The target is BolA-like protein 2 from Protostomia: MSITVEQLKTKLIDKLAATHVEIEDVSDGCGAKFVAKIVSSKFDGLSLLEQHRLVNEAIADEMNLIHSFRMKTMTPEKFAAESSK

The starting antibody Fv, numbered sequentially along each chain, is: VH: QVQLQQSGPRLVRPSQTLSLTCAISGDSSITSDSTWSWIRQSPSRGLEWLGRTYYKFRWTNDYAVSVKSRITVNPDTSRNQFTLQLNSVTPEDTALYYCARAPSLSPYLDFGPLDYWGQGTLVTVSS VL: QSALTQPASVSGSPGQSITISCTGTSSSKLLMWFVNWYQQHPDKAPKVLLYEPDYRASGVSSRFSGSKSGNTASLTISGLQAEDQADYHCSSVTTSDNIVFGGGTKLTVL

Backbone model:
Amino acid sequence: MSITVEQLKTKLIDKLAATHVEIEDVSDGCGAKFVAKIVSSKFDGLSLLEQHRLVNEAIADEMNLIHSFRMKTMTPEKFAAESSK
Amino acid sequence: QVQLQQSGPRLVRPSQTLSLTCAISGDSSITSDSTWSWIRQSPSRGLEWLGRTYYKFRWTNDYAVSVKSRITVNPDTSRNQFTLQLNSVTPEDTALYYCARAPSLSPYLDFGPLDYWGQGTLVTVSS
Amino acid sequence: QSALTQPASVSGSPGQSITISCTGTSSSKLLMWFVNWYQQHPDKAPKVLLYEPDYRASGVSSRFSGSKSGNTASLTISGLQAEDQADYHCSSVTTSDNIVFGGGTKLTVL
């Protein structure tokens, strides 16, 4: 069966203690391609590649069924700064 | 550091095939976790991404819709290079052609910006 | 004709700040969180400045910053210097992972 946005959201919240998750299935609901914005304090002090690695580890099982997963990762501080604009 | 060195003919007649080569050197190889693209630039169209090749379990190609019927991008692992072939050229294919690399930001097709570019090759298509 | 629209030219005086916009159409299906910015001096290949859209590439001055609001990404150059005179290109990706460039912006430093 295809991977759903809600499956991915639930796993990211659980594994990364994410405080904000936006995910869109950009494969017309086929569960093949996703774009995401992920906010977690676990990203504090990490390089972009280290942040992306944490996400990939959190959804490693799902990654076997996905063609692409593009992500924007940020800390709660950076997210709050963006939202005040 | 990565270096991209382009070669190939600079004048091509209409209806023929434009062929260019991009050689990779430095701290990278064609089989590294990167994508290898061709881009062209003309005064009338600006920068135009044409296509790419990359390795993920097997060699994969993506091509721009505008040239998809005429383009081939091939890796050559033995020479650490990749090539552009653009068939059935017209004068509208006259442009400055670049090769470029995008690094992987994750193992699952999350590629970054075009961070290394070749020197450019001006190709003129005319009789 | 590009799905990404940039102004053709902008100008500013040394020391000022300028902003270059890059706007996708709502129908284009461009992923505006993944805009990249490139600087191109005459007779040179483009050089990446910013990506996604607020991360700076290695070695790029903090005078260059990026942002996004809705379908518009912006490149801001503060403390404008003569050497900033160049062409600036934005790019994004489609939902099919094809790369699309904007039409480019010529920056003149007065």
């Amino acid at each position: 069966m295809s991977i759903t946005v809600e499956q991915l959201k639930t796993k990211l919240i659980d594994k990364l203690a994410a405080t904000h998750v936006e995910i869109e299935d950009v494969s017309d609901g086929c569960g093949a391609k996703f774009v995401a914005k992920i906010v977690s304090s676990k990203f504090d002090g990490l390089s972009l590649l280290e942040q992306h690695r944490l996400v990939n580890e959190a959804i490693a099982d799902e990654m076997n069924l996905i063609h692409s997963f593009r992500m924007k990762t940020m800390t709660p501080e950076k997210f709050a700064a963006e939202s005040s604009k | 550091q990565v270096q991209l060195q382009q070669s190939g003919p600079r004048l091509v007649r209409p209806s023929q095939t434009l062929s260019l080569t991009c050689a990779i050197s430095g701290d990278s190889s064609i089989t590294s976790d990167s994508t290898w693209s061709w881009i062209r630039q003309s005064p009338s169209r600006g920068l135009e991404w044409l296509g790419r090749t990359y390795y993920k379990f097997r060699w994969t190609n993506d091509y721009a819709v505008s040239v998809k019927s005429r383009i081939t991008v091939n890796p050559d692992t033995s020479r650490n290079q990749f090539t552009l072939q653009l068939n059935s050229v017209t004068p509208e294919d006259t442009a400055l052609y670049y090769c470029a690399r995008a690094p992987s930001l994750s193992p699952y097709l999350d590629f970054g910006p075009l961070d290394y570019w070749g020197q450019g090759t001006l190709v003129t298509v005319s009789s | 004709q590009s799905a990404l629209t940039q102004p053709a030219s902008v100008s500013g005086s040394p020391g000022q700040s300028i902003t270059i916009s890059c706007t996708g159409t709502s129908s284009s299906k461009l992923l505006m969180w993944f805009v990249n910015w490139y600087q191109q001096h005459p007779d040179k290949a483009p050089k990446v400045l910013l990506y996604e859209p607020d991360y700076r590439a290695s070695g790029v001055s903090s005078r260059f910053s990026g942002s996004k609001s809705g379908n518009t990404a912006s490149l801001t150059i503060s403390g404008l210097q003569a050497e900033d005179q160049a062409d600036y290109h934005c790019s994004s990706v489609t939902t099919s992972d094809n790369i699309v460039f904007g039409g480019g912006t010529k920056l003149t430093v007065l």

Every structure and every effect on binding described here comes from computation, not experiment.

Problem: Weaker or stronger: the binder with heavy-chain L105D/light-chain Y51F?

Solution: Neither, by prediction, so the starting design remains the parent sequence. In CDR-H3, Leu105 rests against target His52, whereas Asp105 meets target Leu49. Heavy-chain Leu109 moves from target His67 and Ser68 to His52, which loses its hydrogen bond to heavy-chain Asp110. Light-chain framework position 51 still touches target Leu48 without its hydroxyl.

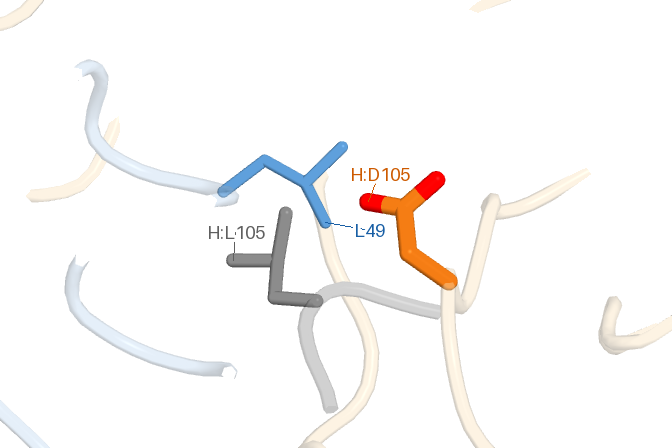
Heavy-chain L105D beside target Leu49, with the old binder laid onto the new pose, the old side chain gray, the new one orange and the target blue. Only one of the repeated predictions is pictured each time, with dashes for its possible hydrogen bonds; the discussion ignores those that don't recur across predictions.

Problem: Is the light-chain D97Y variant a stronger binder than the parent sequence?

Solution: No, it is predicted to be weaker. Asp97 in CDR-L3 forms salt bridges with target Lys33 and Arg70. The variant cannot be placed reliably, but losing a negative charge beside two basic residues is a plausible cause.

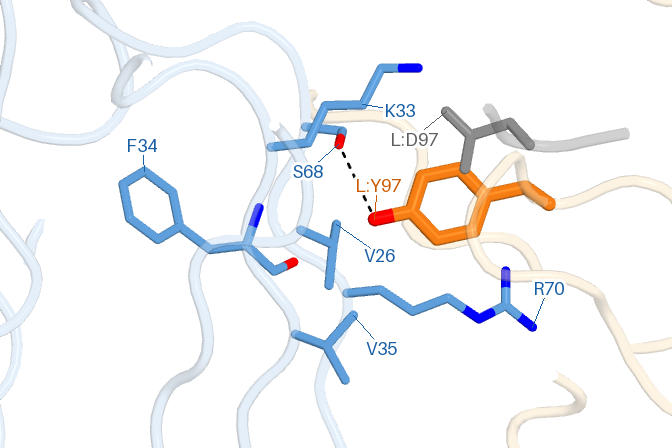
Light-chain D97Y with target Lys33 and Arg70.

Problem: Would I regret ordering light-chain Y55D?

Solution: Not really; predicted binding is about the same, and the parent sequence stays. This CDR-L2 position trades packing against target Leu48 for salt bridges to target Lys72 and Lys78. Heavy-chain Leu105 picks up Leu48, while light-chain Trp33 lets go of Lys72, so gains and losses may cancel.

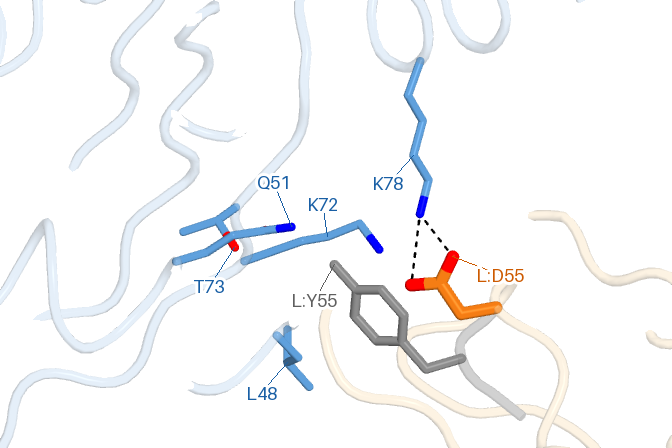
Light-chain Y55D with target Leu48, Lys72 and Lys78.

Problem: Is light-chain D54Y/Y55W deleterious to binding?

Solution: Yes, it is predicted to be. In CDR-L2, Asp54 pairs with target Lys72 and Lys78, despite nearby target Glu82, and Tyr55 covers target Leu48. Lost charge or added bulk could be responsible, but the variant has no trustworthy pose to inspect.

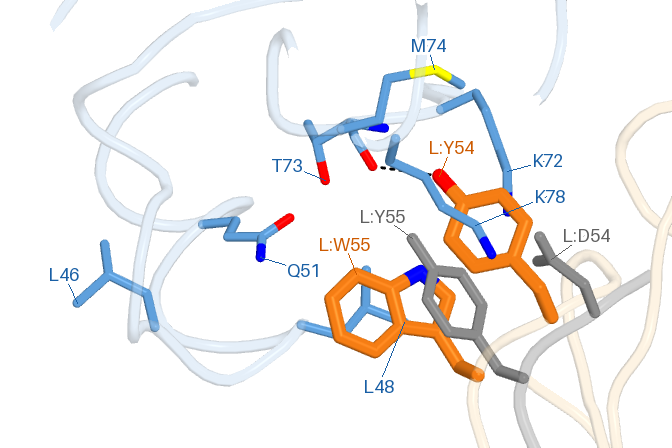
Light-chain D54Y/Y55W with target Leu48, Lys72 and Lys78.

Problem: Weaker or stronger: the binder with heavy-chain L109G?

Solution: Neither, in the model, and the mutation is not kept. Leu109 in CDR-H3 lies against target His67 and Ser68, while glycine only grazes target Ser68 and Arg70. The leucine's packing apparently contributes little here.

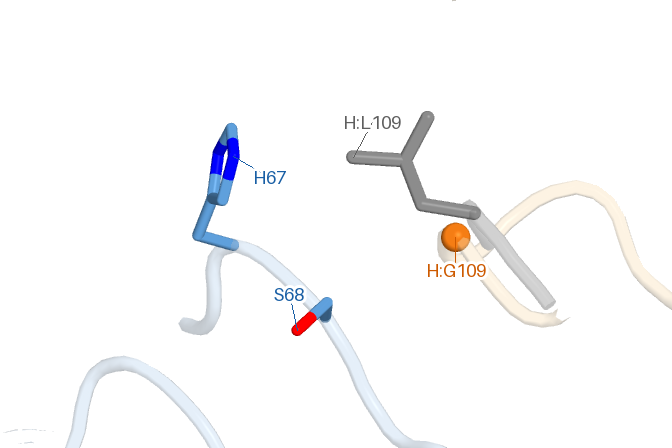
Heavy-chain L109G with target His67 and Ser68.

Problem: Does heavy-chain S106Q/light-chain D97Y bind more strongly than the parent sequence?

Solution: No, predicted binding is far weaker. Ser106 in CDR-H3 only brushes target Asn56, while replacing light-chain Asp97 again removes the charge facing target Lys33 and Arg70. The drop exceeds that of D97Y alone, suggesting that glutamine adds a cost, though the pose is too uncertain to show how.

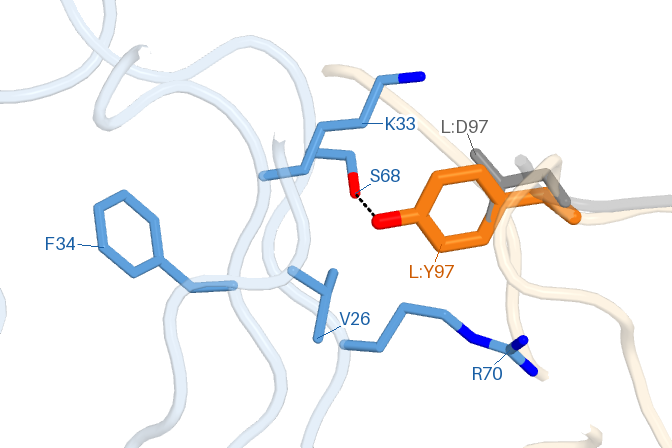
Light-chain D97Y with target Val26, Lys33 and Arg70.

Problem: Is heavy-chain S106D/light-chain L31T something I'd regret ordering?

Solution: Not really; computed binding hardly moves, and the parent sequence stands. Heavy-chain Asp106 gains a hydrogen bond to target Asn56. In CDR-L1, position 31 gives up target Val35, but its neighbor Leu30 reaches target Val35 and Glu24. Perhaps offsetting the gains, heavy-chain Leu109 leaves target His67 and Ser68, and heavy-chain Asp110 loses its bond to target His52.

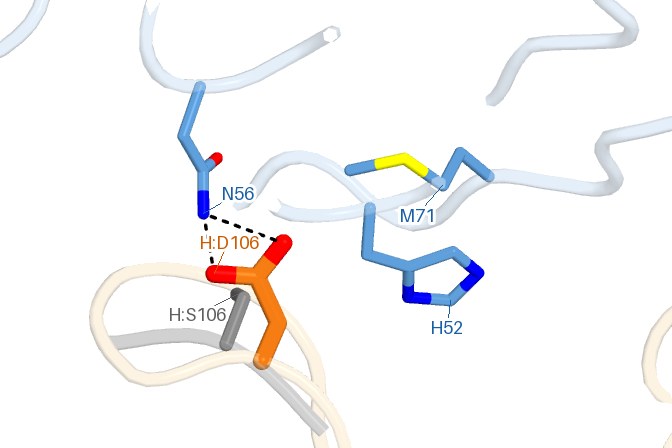
Heavy-chain S106D with target His52, Asn56 and Met71.

Problem: Is heavy-chain T60Y deleterious to binding?

Solution: No, it brings a large predicted gain and joins the parent sequence. Thr60 in CDR-H2 has no lasting contact with the target, but the longer tyrosine reaches target His67, and heavy-chain Tyr54 now hydrogen-bonds to that same histidine. An imidazole ring suits both aromatic packing and polar partners. Supplying both seems to outweigh two losses: the hydrogen bond from heavy-chain Asp110 to target His52, and the salt bridge from light-chain Asp97 to target Lys33.

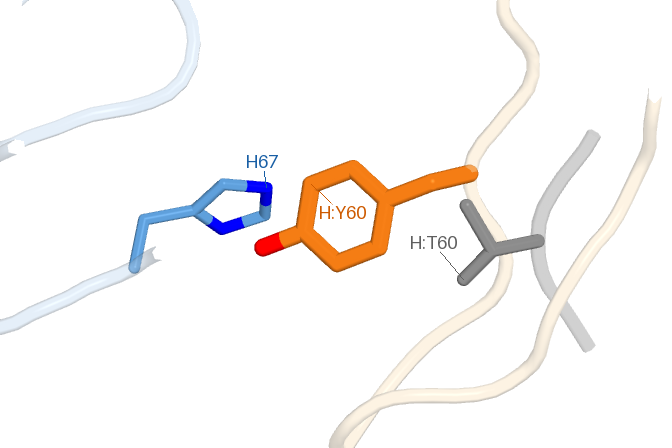
Heavy-chain T60Y with target His67.

Problem: Weaker or stronger: the binder with heavy-chain K56R/light-chain W33D?

Solution: Stronger, by prediction, and both mutations are carried forward. In CDR-H2, Arg56 keeps the lysine's packing and hydrogen bond at target His67 and adds a bond to the backbone of target Ile66. In CDR-L1, Trp33 lies across target Lys37, Lys72, Met74 and Glu82. Asp33 keeps the Lys72 contact and forms a salt bridge with Lys37, although it sits near the like charge of Glu82.

Light-chain Lys68 now pairs with target Glu82 while approaching positive Lys37, and light-chain Asp97 regains target Lys33. Charge pairing may suit this patch better than a large ring, but the trial isolates neither mutation.

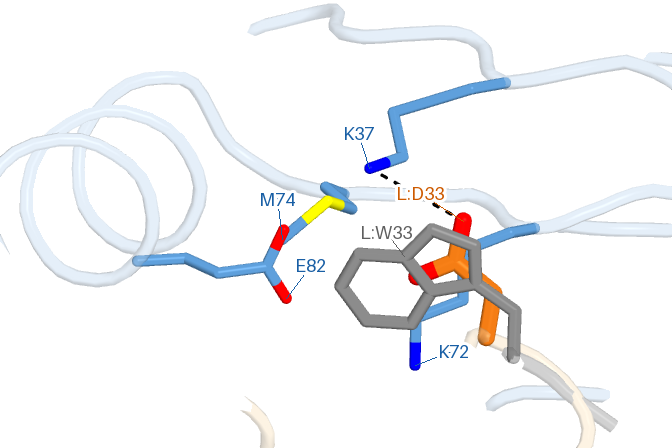
Light-chain W33D with target Lys37, Lys72, Met74 and Glu82.

Problem: Is the heavy-chain L105H variant a stronger binder than the parent sequence?

Solution: No, it is modelled as far weaker. The Leu105 backbone hydrogen-bonds to target His52 in this parent, whereas His105 merely leans on it. Heavy-chain Arg56 also loses its bond to target Ile66 and its packing on His67, and heavy-chain Leu109 leaves target Ser68, so the disturbance appears to spread.

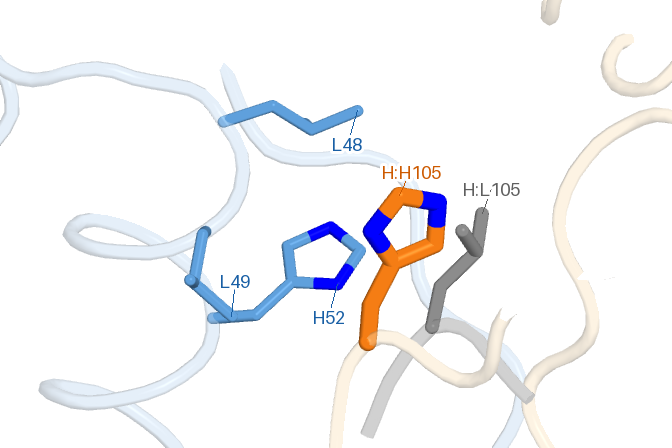
Heavy-chain L105H with target Leu48, Leu49 and His52.

Problem: Would I regret ordering light-chain F34K/T95W?

Solution: Probably; predicted binding gets worse. Phe34 in CDR-L1 spans target Val35, Arg70, Met71 and Lys72, while lysine offers just a hydrogen bond to the Met71 backbone. Trp95 in CDR-L3 keeps the threonine's contact with target Val26 and adds Glu24. Among other shifts, heavy-chain Tyr108 loses its backbone bond to target Phe69. Removing the phenyl ring may be the main cost, though either mutation could contribute.

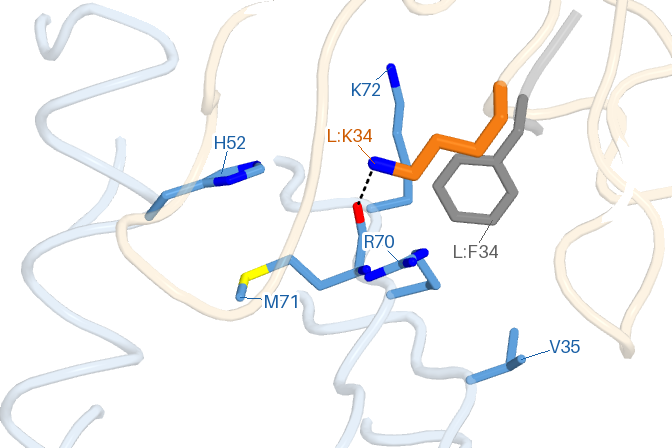
Light-chain F34K with target Val35, Arg70, Met71 and Lys72.

Problem: Is heavy-chain S106F/light-chain D33I deleterious to binding?

Solution: Yes, severely so in the prediction. Heavy-chain Phe106 presses on target His52 and Met71, where serine only skims the surface, and light-chain Ile33 cannot keep the salt bridge to target Lys37. Heavy-chain Arg56 and Tyr108 lose their bonds to the target backbone at Ile66 and Phe69. New packing seems a poor trade for these polar contacts.

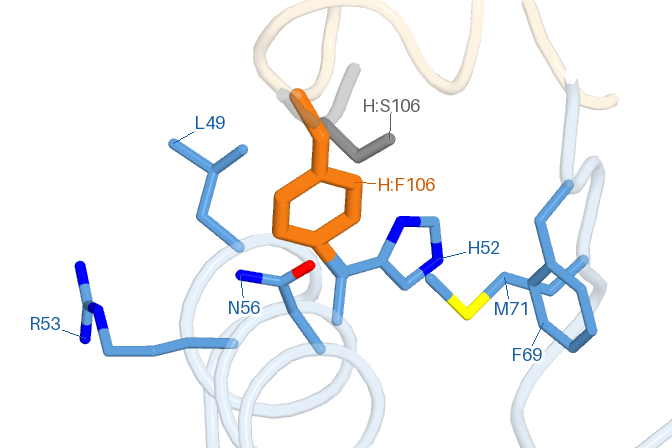
Heavy-chain S106F with target His52, Asn56, Phe69 and Met71.

Problem: Weaker or stronger: the binder with light-chain Y55L?

Solution: Neither, as computed, so tyrosine stays. Leucine covers target Leu48 as the tyrosine does, suggesting that this hydrophobic contact needs no aromatic ring.

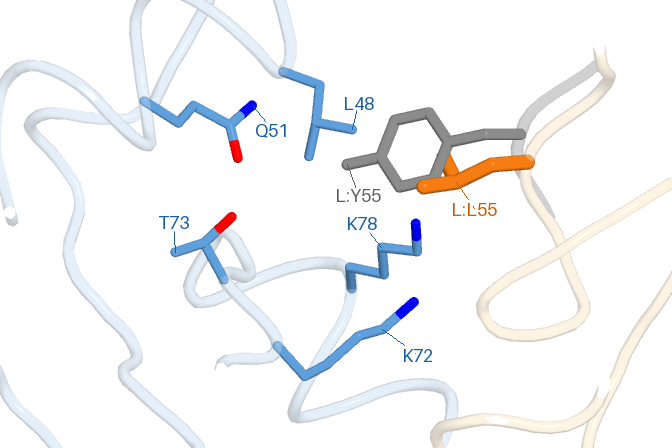
Light-chain Y55L with target Leu48 and Gln51.

Problem: Does heavy-chain L105S/D110E bind more strongly than the parent sequence?

Solution: No, it is expected to bind far more weakly. Position 105 loses its backbone bond to target His52 and makes no stable contact. Asp110 lies against target Arg70 and hydrogen-bonds to the backbone of target Met71, whereas the longer glutamate makes only glancing contacts. Reach may matter as much as charge, although the two mutations' effects cannot be separated.

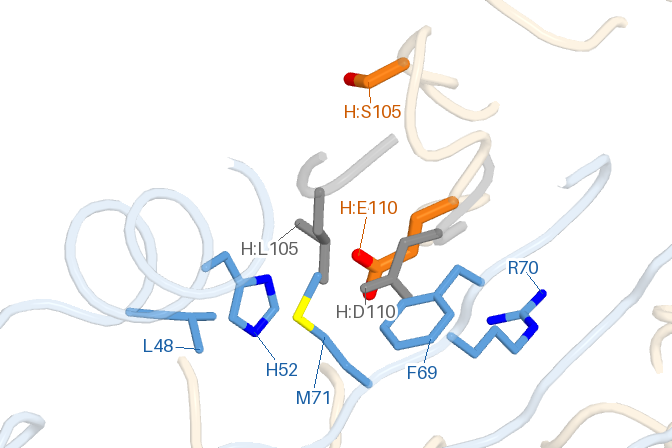
Heavy-chain L105S/D110E with target His52, Arg70 and Met71.

Problem: Is heavy-chain R56K/Y108T something I'd regret ordering?

Solution: No, it improves predicted binding and becomes the parent sequence. The restored Lys56 makes the same contacts as arginine with target Ile66 and His67. In CDR-H3, Thr108 keeps the tyrosine's contact with target Met63 and its backbone bond to target Phe69, but packs against Phe69 in place of target Asn56. A compact, beta-branched residue may fit better beside this strand, though Y108T is not tested alone.

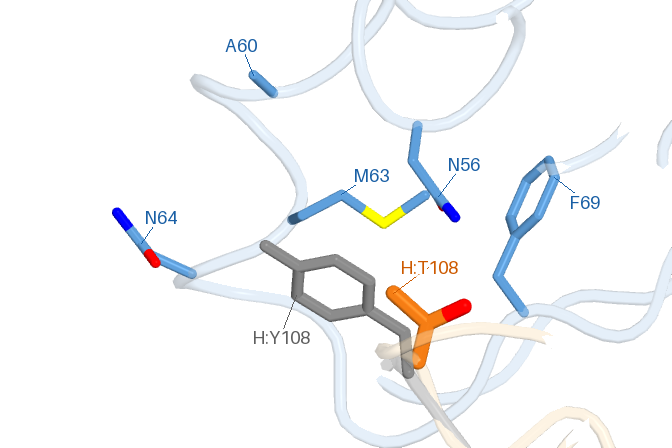
Heavy-chain Y108T with target Asn56, Met63 and Phe69.

Problem: Is heavy-chain S106F/P107N deleterious to binding?

Solution: Yes, the predicted loss is large. Both original residues touch the target only lightly. Phe106 settles against target Arg53 and Asn56, while Asn107 grazes target Asn64, Ile66 and His67. Three hydrogen bonds disappear, from heavy-chain Leu105, Asp110 and Phe111 to target His52, Met71 and Arg70, respectively. Adding bulk while removing a rigid proline probably reshapes CDR-H3.

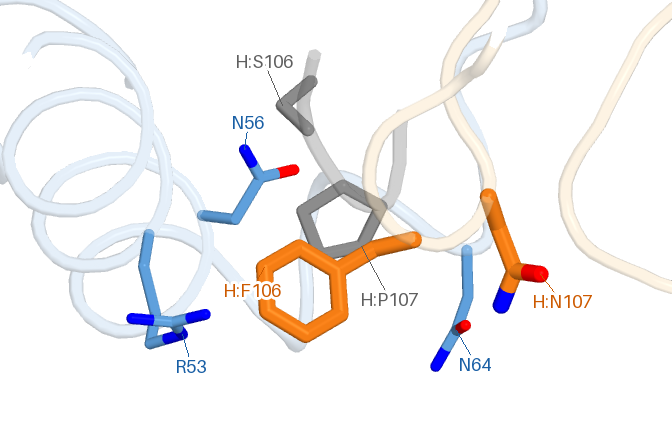
Heavy-chain S106F/P107N with target Arg53, Asn56 and Asn64, the old binder laid onto the new pose.

The best design combines heavy-chain T60Y/Y108T with light-chain W33D and is predicted to bind far better than the start, with a confidently modelled interface: VH: QVQLQQSGPRLVRPSQTLSLTCAISGDSSITSDSTWSWIRQSPSRGLEWLGRTYYKFRWYNDYAVSVKSRITVNPDTSRNQFTLQLNSVTPEDTALYYCARAPSLSPTLDFGPLDYWGQGTLVTVSS VL: QSALTQPASVSGSPGQSITISCTGTSSSKLLMDFVNWYQQHPDKAPKVLLYEPDYRASGVSSRFSGSKSGNTASLTISGLQAEDQADYHCSSVTTSDNIVFGGGTKLTVL

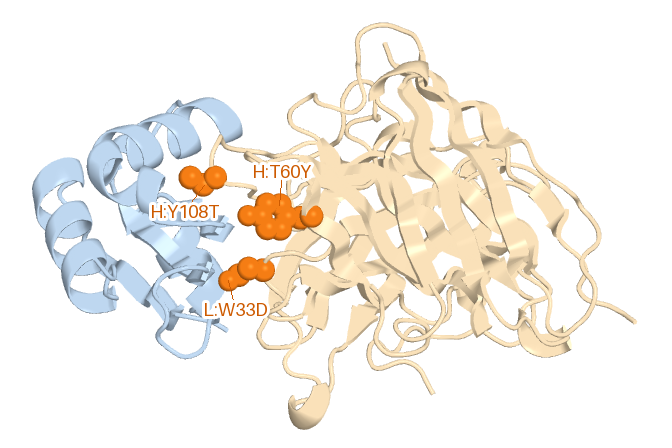
The final complex, with the target pale blue, the binder pale orange and side chains that differ from the start as orange spheres.

For this target, the predictions favor surrounding its His67 loop with CDR-H2: tyrosine at heavy-chain 60, the clearest single gain, supported by Tyr54 and a long basic residue at 56. Along the target strand from Ser68 to Met71, they favor a CDR-H3 that keeps its hydrogen bonds through Thr108, Asp110 and Phe111, with Leu105 holding target His52 nearby.

On the light chain, they favor aspartates at 33, 54 and 97 facing the target's lysines and Arg70, and an aromatic residue at 34 lying across the strand. Light-chain 55 and heavy-chain 109 look more forgiving.

The changes to avoid are tyrosine at light-chain 97 and histidine at heavy-chain 105. On the less direct evidence of paired mutations, the predictions also discourage bulky residues at heavy-chain 106, lengthening heavy-chain Asp110, losing the light-chain Phe34 ring, and replacing light-chain Asp33 or Asp54 with uncharged side chains.